# Nanobody design against a tRNA (Cmo5U34)-methyltransferase

This site on the tRNA (Cmo5U34)-methyltransferase from Eubacteriales poses a problem of mixed chemistry. Its helices present aliphatic, aromatic and charged side chains, while a glycine- and threonine-rich loop offers backbone groups and hydroxyls. A binder has to cover nonpolar surface while replacing the hydrogen bonds that polar groups lose when water is displaced.

Target sequence: MKDNASSYNSSIYDENITSVLPYYTEFHAQVIDVVRVLAMEKEEPIRWLDTGCGTGTLALRALDVIPNVSFMLCDPSEGMLEVAKEKLSGKNVSFNVAASDQLSYENEFDIVTAIQSHHYYDIPTRELAVKKCYNALKEGGIFMTFENIRMSTEESDAMALNRWGQFLLEHGWSPEGVKNHQARRGVEMFPITIEQHLEMLKNAGFKSVNLLWTSYMQAGFWTVK

Starting nanobody (VHH): DVQLVESGGGVVQPGGSLRLSCVASGYPVSIFDIGWYRQAPGKEREKVAHIFIEGSTVYADSAKGRFTISRDESKNTVYLQMNSLRPEDTAAYYCRAIDDDGSFDYWGQGTLVTVSS

Computed backbone of the complex, before any changes:
Amino acid sequence: MKDNASSYNSSIYDENITSVLPYYTEFHAQVIDVVRVLAMEKEEPIRWLDTGCGTGTLALRALDVIPNVSFMLCDPSEGMLEVAKEKLSGKNVSFNVAASDQLSYENEFDIVTAIQSHHYYDIPTRELAVKKCYNALKEGGIFMTFENIRMSTEESDAMALNRWGQFLLEHGWSPEGVKNHQARRGVEMFPITIEQHLEMLKNAGFKSVNLLWTSYMQAGFWTVK
Amino acid sequence: DVQLVESGGGVVQPGGSLRLSCVASGYPVSIFDIGWYRQAPGKEREKVAHIFIEGSTVYADSAKGRFTISRDESKNTVYLQMNSLRPEDTAAYYCRAIDDDGSFDYWGQGTLVTVSS
Repeated sequence: MKDNASSYNSSIYDENITSVLPYYTEFHAQVIDVVRVLAMEKEEPIRWLDTGCGTGTLALRALDVIPNVSFMLCDPSEGMLEVAKEKLSGKNVSFNVAASDQLSYENEFDIVTAIQSHHYYDIPTRELAVKKCYNALKEGGIFMTFENIRMSTEESDAMALNRWGQFLLEHGWSPEGVKNHQARRGVEMFPITIEQHLEMLKNAGFKSVNLLWTSYMQAGFWTVK
Repeated sequence: DVQLVESGGGVVQPGGSLRLSCVASGYPVSIFDIGWYRQAPGKEREKVAHIFIEGSTVYADSAKGRFTISRDESKNTVYLQMNSLRPEDTAAYYCRAIDDDGSFDYWGQGTLVTVSS
């Protein structure tokens, strides 16, 4: 049974071929759902930093359902931000070319998000990036992050990779595409365990550190400053 | 890696129509923001149309109302339907695929469109 099988009418094999990462749109839905609750309690605009924003899909989806948000979108890639600027044209969004570990914001945002952007870092750089996200938050602010993870043992990790590979094959990936993507682990991507994520977040100073979501080789975390 | 193959270019008279195809291999087309770009001889490459992962579309002013970008996930293909073609639409047309987190940013080899009277 898939973890976020809240769509109880779905078959075990997702017939919707538009879903190519397990539950990718659900990552955004989970984040947006948390922010909706906060927005109900505030009259002032939600100040939201999305670091590692890519092409800005989270911000686009969020602005569709939460009208009173002011976004700052950061990504180290000028190319990604050019696409994001086009996608978000006319929206209440600002942009900054920066990686998470290069941020210098202090006590400025109600929400900070990092969605599938920190798993490219080695451990020291990831610790710095998390600390920068912590610093950017106002007191009581919320940091949410979704990242690729690894399982606790080599054996269980291998089993999980096989499960994930099968999902990808069933959703339009070639065997070679799956192989090439998974080969990036230990070379371009450096996933850590859920336990390591929780410890790192606690050590950064967050008062509350919670698991929000798990699916295949990804997990989402919800923390409070 | 992603391989993008454009097709459907050719020679057409002003006012005519062409449909360009961009077929992605190795990966489902739905994981990308996909754009069509064009480059006329001696000019810089320019954006024509984009279809984003969530399905929304954007067009350059020169294309709006005449061109339509669409995605057929069952054929792993993005199309550019070009109507009411003009001589100034003559260019090499390129497909670009970029995913949400920047892991993939690839260009096709291009397909030539010539609009001549």

All structures and binding outcomes here are predicted, not measured. Numbering runs sequentially along each chain rather than by an antibody scheme, and residues belong to the binder unless marked as the target's. Each candidate is made from the best design so far, called the parent, and compared with it.

Candidate 1. The substitutions are E54D and V58I in CDR2, with I98D and S103D in CDR3. In the parent, E54 rests on target L60, V58 grazes target E86, I98 lies against target M80, and S103 hydrogen-bonds to target Y120 and R184. The predicted verdict is neutral for binding, and the parent stays. In a shifted pose, D54 meets target N9, I12 and Y13, D98 has no stable partner, and D103 touches target Y120 without the former hydrogen bonds. Gains and losses may cancel.

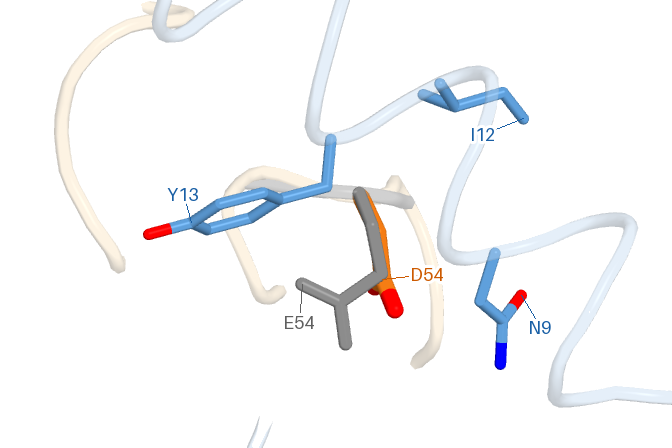
E54D near target N9, I12 and Y13, with the old binder overlaid on the new pose, the old side chain gray, the new one orange and target residues blue. Each close-up shows one of several predicted models, with close polar atoms joined by dashes; a bond that most other predictions lack is treated as absent in the text.

Candidate 2. Y27L, S30R and I34T in CDR1 accompany F104L in CDR3. Beforehand, Y27 sits against target W173 and G177, S30 and F104 only brush target V20 and H181 respectively, and I34 makes no lasting contact. As a result of these substitutions, predicted affinity increases, and all four are carried forward. The pose shifts, L27 keeps target W173, and R30 lies along target N16 and V20 while hydrogen-bonding to target S19. Arginine's reach and polar tip plausibly suit this helix, but its share of the gain is not isolated.

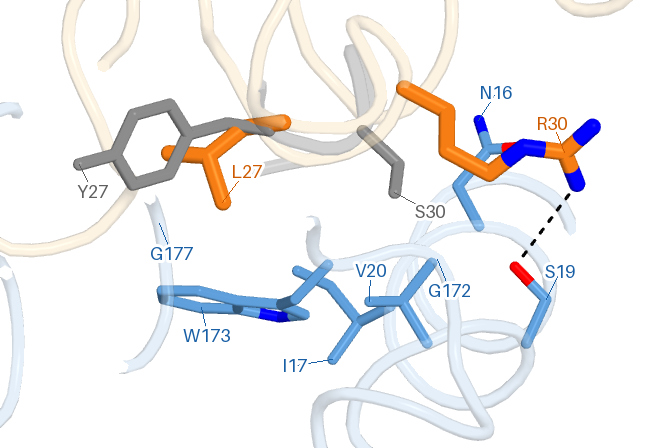
Y27L and S30R with target N16, S19, V20, W173 and G177.

Candidate 3. D33E lengthens a CDR1 acid that hydrogen-bonds to target T55 and forms a salt bridge with target K87. Under this substitution, computed affinity moves upward, giving a new parent. E33 keeps both interactions and also nestles against target T55. The extra methylene probably lets the carboxylate reach its partners more comfortably while covering more surface.

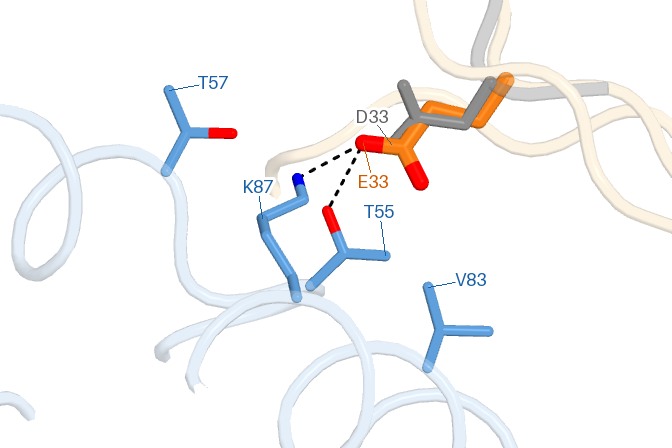
D33E with target T55, T57, V83 and K87.

Candidate 4. D105I puts a branched hydrocarbon in place of a CDR3 acid that just grazes target M80. Applied to the parent, it strongly disfavors predicted binding and is dropped. No reliable pose emerges, so contacts cannot explain the loss. The aspartate may help to shape CDR3.

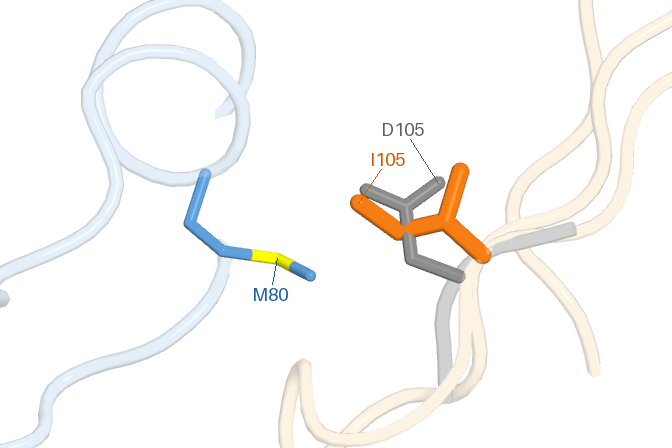
D105I beside target M80.

Candidate 5. I53L moves the branch point of a CDR2 residue that lies against target Y13 and I17 and hydrogen-bonds through its backbone to target N16. With leucine present, the binder's hold is expected to loosen greatly, and I53 stays. The complex cannot be modelled with confidence. Since the two residues are isomers, shape is a likelier cause than size or hydrophobicity.

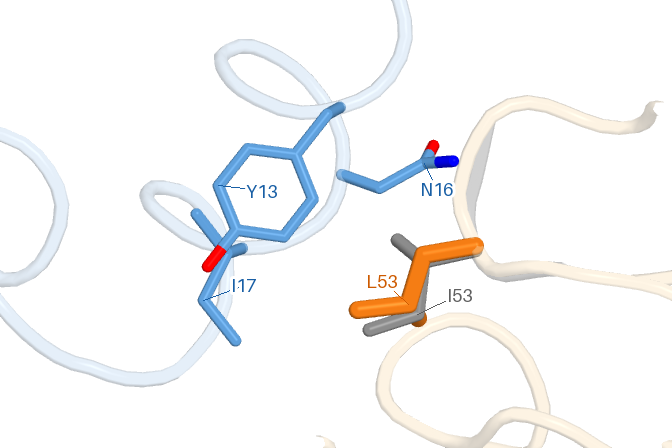
I53L with target Y13, N16 and I17.

Candidate 6. D100S removes a CDR3 carboxylate that fits against target Y13 and T57 and hydrogen-bonds to both, while the residue's backbone bonds to target T55. The computed verdict is strongly destabilizing for binding, so the parent is kept. S100 merely skims target I17 and Y24. A short, neutral hydroxyl apparently cannot sustain the aspartate's polar network.

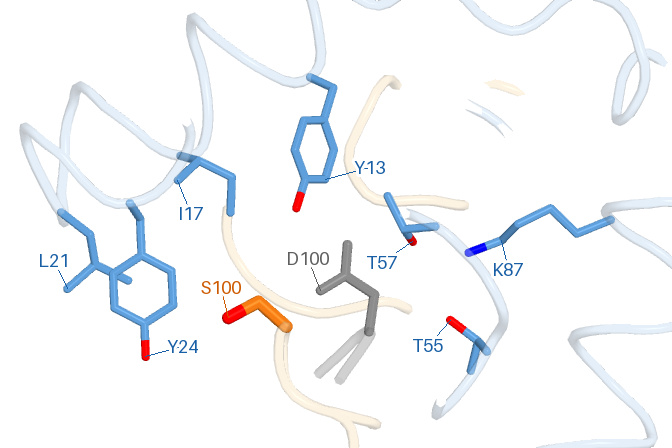
D100S with target Y13, I17, Y24, T55 and T57.

Candidate 7. E54I in CDR2 joins R96Y, D100F and D101E in CDR3. In the parent, E54 contacts target Y8, I12 and Y13, R96 brushes target M80, D100 bonds to target Y13, T55 and T57, and D101 bonds to target Y24 and Q116. As a result of this set, predicted affinity decreases sharply, and none of it is kept. The binder repositions, with F100 on target I17, V20 and L21, and E101 hydrogen-bonded to target Q116, H119 and Y120. Losing the D100 network is a plausible cause, as with serine, although the other substitutions may contribute.

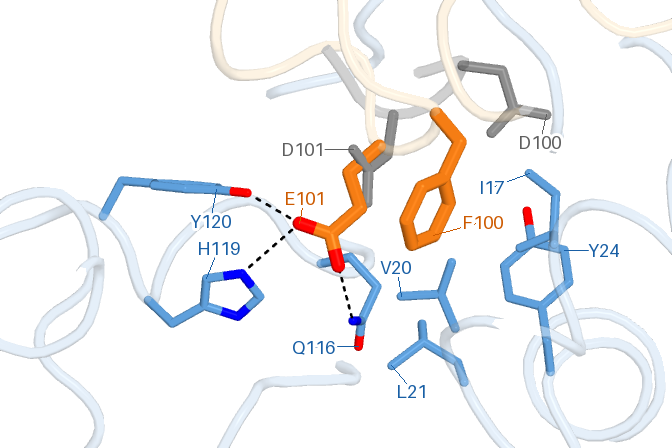
D100F and D101E with target I17, V20, L21, Y24, Q116, H119 and Y120.

Candidate 8. L27Y, E33N and T34V in CDR1 come with V58I in CDR2. L27 leans on target W173, E33 engages target T55 and K87, T34 has no regular partner, and V58 grazes target E86. Under these substitutions, modelled affinity moves downward, and the parent stands. Y27 adds a hydrogen bond to target H181 and I58 settles on target E86, but N33 scarcely reaches target T55. A neutral amide cannot form the salt bridge, which may outweigh the additions.

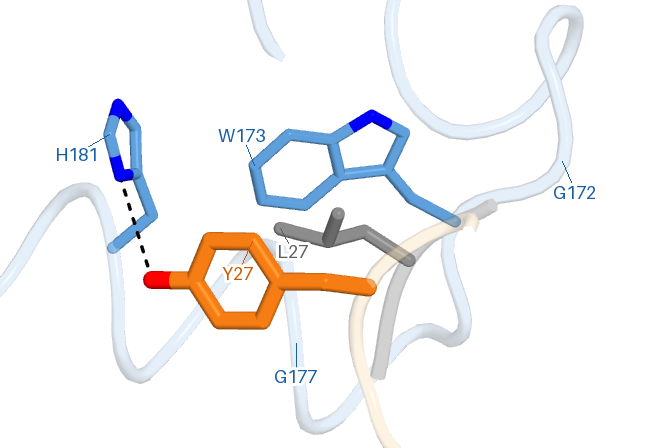
L27Y with target G172, W173, G177 and H181.

Candidate 9. R96L replaces an arginine at the base of CDR3 that has only glancing contact with target M80. Applied to the parent, it heavily disfavors computed binding and is discarded. There is no dependable pose to interpret. The arginine may support the loop from within the nanobody, a role that target contacts would not reveal.

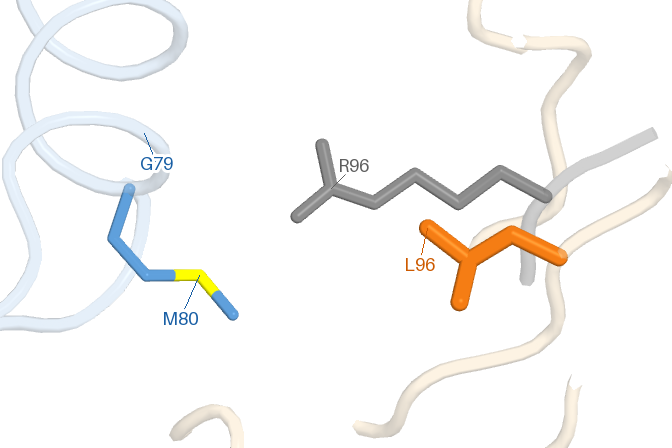
R96L beside target G79 and M80.

Candidate 10. G102Q adds a side chain to a CDR3 glycine that lightly touches target G54 and M80. With glutamine present, the predicted hold stays about the same, and G102 is retained. Q102 lies against target H181 and R184, hydrogen-bonds to the latter, and bonds through its backbone to target Y120. Meanwhile E33 loses its grip on target T55, so gains in one loop may be paid for in another.

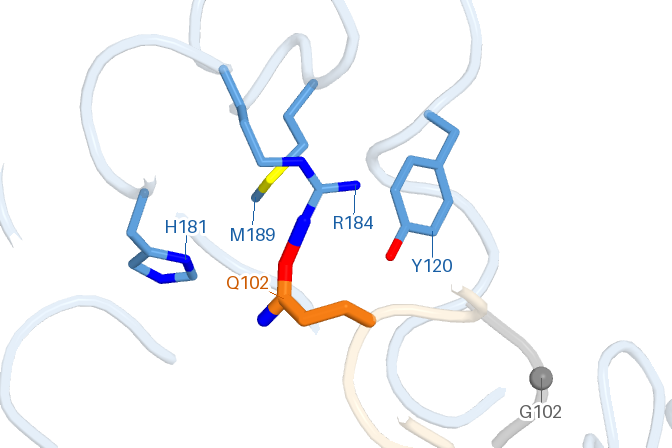
G102Q with target Y120, H181, R184 and M189, the old binder overlaid on the new pose.

Candidate 11. L27Y, I53N, V58L and L104F span all three CDRs. In the parent, L27 contacts target W173, I53 engages target Y13, N16 and I17, V58 brushes target E86, and L104 rests on target R184. The predicted verdict is destabilizing for binding, and the set is dropped. Y27 keeps target W173 and L58 meets target E86, but F104 has no steady partner, and N53 trades its former contacts for a hydrogen bond to the backbone of target T18. Lost packing at 53 or 104 could be responsible.

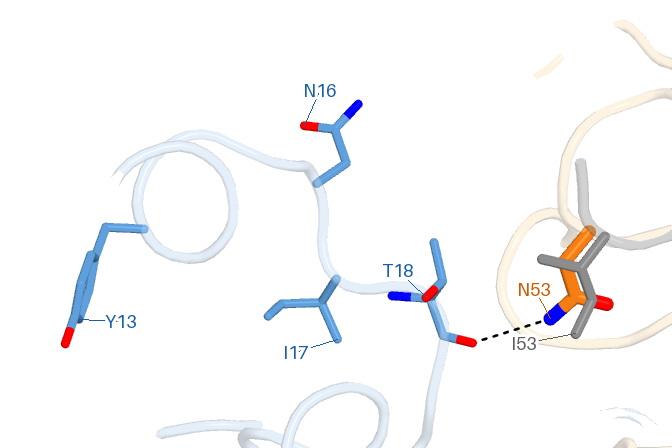
I53N with target Y13, N16, I17 and T18.

Candidate 12. R30H puts a compact ring in place of the CDR1 arginine that runs along target N16 and V20 and hydrogen-bonds to target S19. As a result, expected affinity falls steeply, and R30 stays. No trustworthy pose is found. Histidine is shorter and mostly uncharged, so it probably cannot span the same stretch of helix.

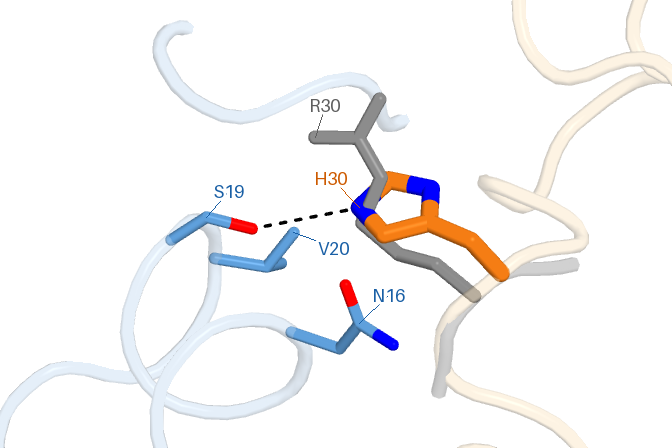
R30H with target N16, S19 and V20.

Candidate 13. D99L makes a nonpolar residue of a CDR3 acid that has no persistent target contact. Under this substitution, predicted affinity moves upward, and the candidate becomes the parent. L99 tucks against target L21 and Y24, and neighboring D100 gains a hydrogen bond to target Y24. The likely benefit is that leucine covers hydrophobic surface where the charge had no target partner.

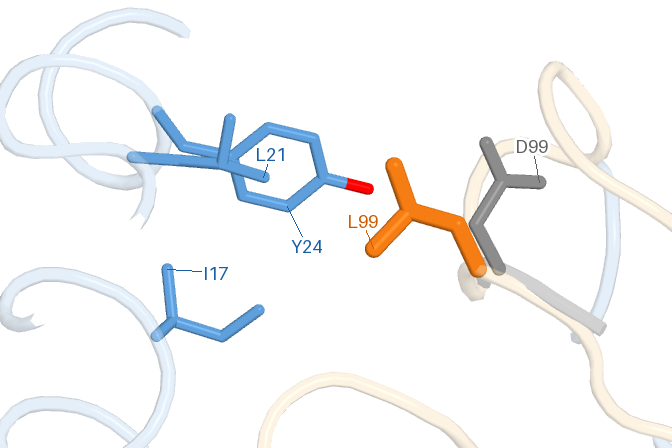
D99L with target I17, L21 and Y24.

Candidate 14. V58S introduces a hydroxyl in CDR2, where valine now rests on target E86. Applied to the parent, it is computed to be binding-neutral and is not adopted. Both S58 and H50 hydrogen-bond to target E86, while H50 leaves target V83. The new bonds may do little more than replace bonds to water.

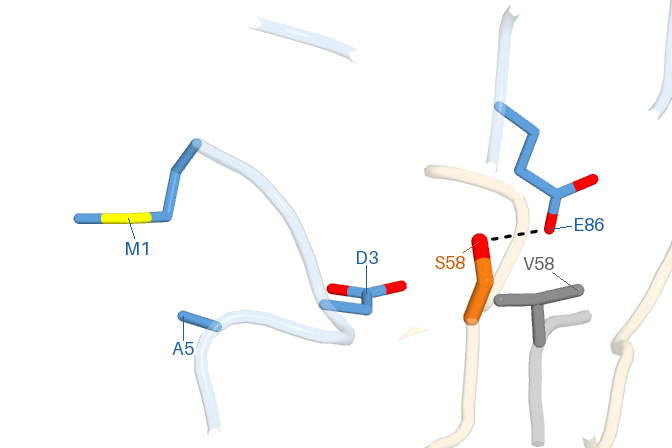
V58S with target M1, D3, A5 and E86.

Candidate 15. L27V shortens the CDR1 side chain that leans on target W173. With valine present, the modelled hold is essentially unchanged, and L27 remains. V27 still reaches the tryptophan, while R30 and I31 pick up target V20 and L21 respectively. A smaller nonpolar group seems sufficient here.

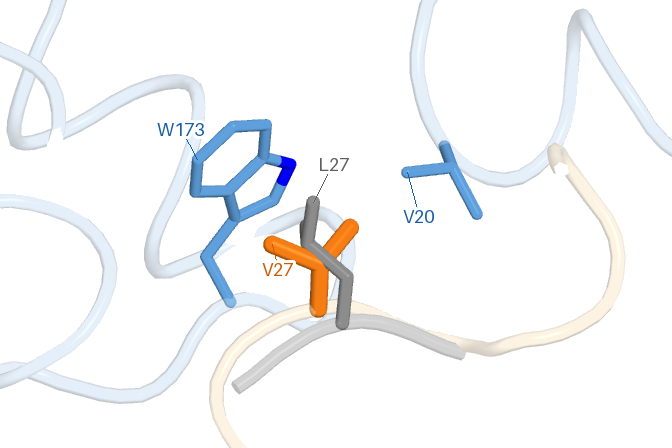
L27V with target V20 and W173.

Candidate 16. I31M in CDR1 is combined with I53W, S56Q and T57Q in CDR2. I31 sits against target I17 and V20, I53 touches target Y13 and bonds through its backbone to target N16, and the binder's S56 and T57 lack stable contacts. The predicted verdict is strongly destabilizing for binding, and the parent is kept. In an altered pose, M31 meets target T18, S19 and H171, and W53 meets target T18, T57 and R61. The bulky indole may not fit where isoleucine does, though no single substitution can be blamed.

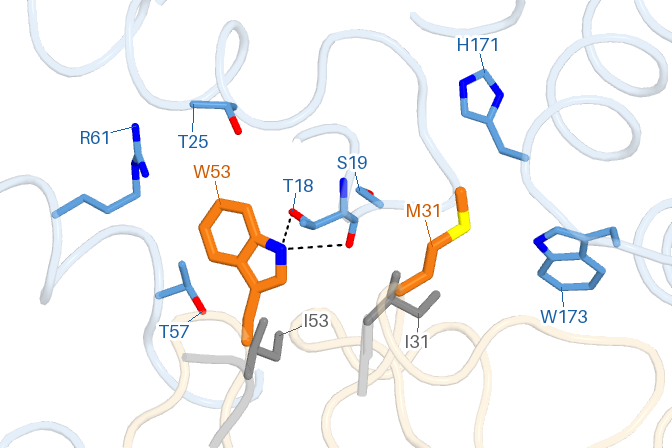
I31M and I53W with target T18, S19, T57, R61 and H171.

The best design overall is candidate 13, which carries Y27L, S30R, D33E, I34T, D99L and F104L. Its predicted binding is far better than that of the start, and its interface is modelled with moderate confidence.

Final sequence: DVQLVESGGGVVQPGGSLRLSCVASGLPVRIFETGWYRQAPGKEREKVAHIFIEGSTVYADSAKGRFTISRDESKNTVYLQMNSLRPEDTAAYYCRAILDDGSLDYWGQGTLVTVSS

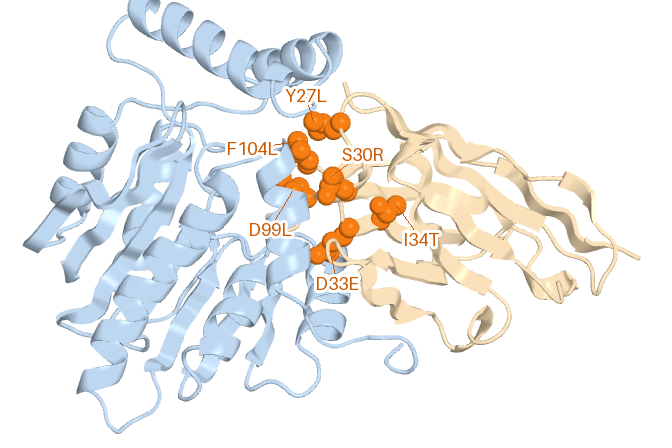
The whole final complex, with the target pale blue, the binder pale orange and side chains that differ from the start as orange spheres.

Against this target, the predictions favor well-placed acids flanked by nonpolar packing. Aspartate at 100 ties into target Y13, Y24, T55 and T57, and glutamate is preferred to aspartate at 33 for reaching target T55 and K87. Around them, the models favor leucine at 99 against target L21 and Y24, isoleucine at 53 against target Y13, and a long arginine at 30 along target N16. There is more latitude at 27, where leucine or valine covers target W173, and at 58, where valine or serine meets target E86.

The predictions argue against removing the acid at 100, and less directly at 33, as well as against reshaping I53 or exchanging R30 for histidine. They also disfavor hydrophobic replacements for R96 and D105, however small the contacts of those residues look.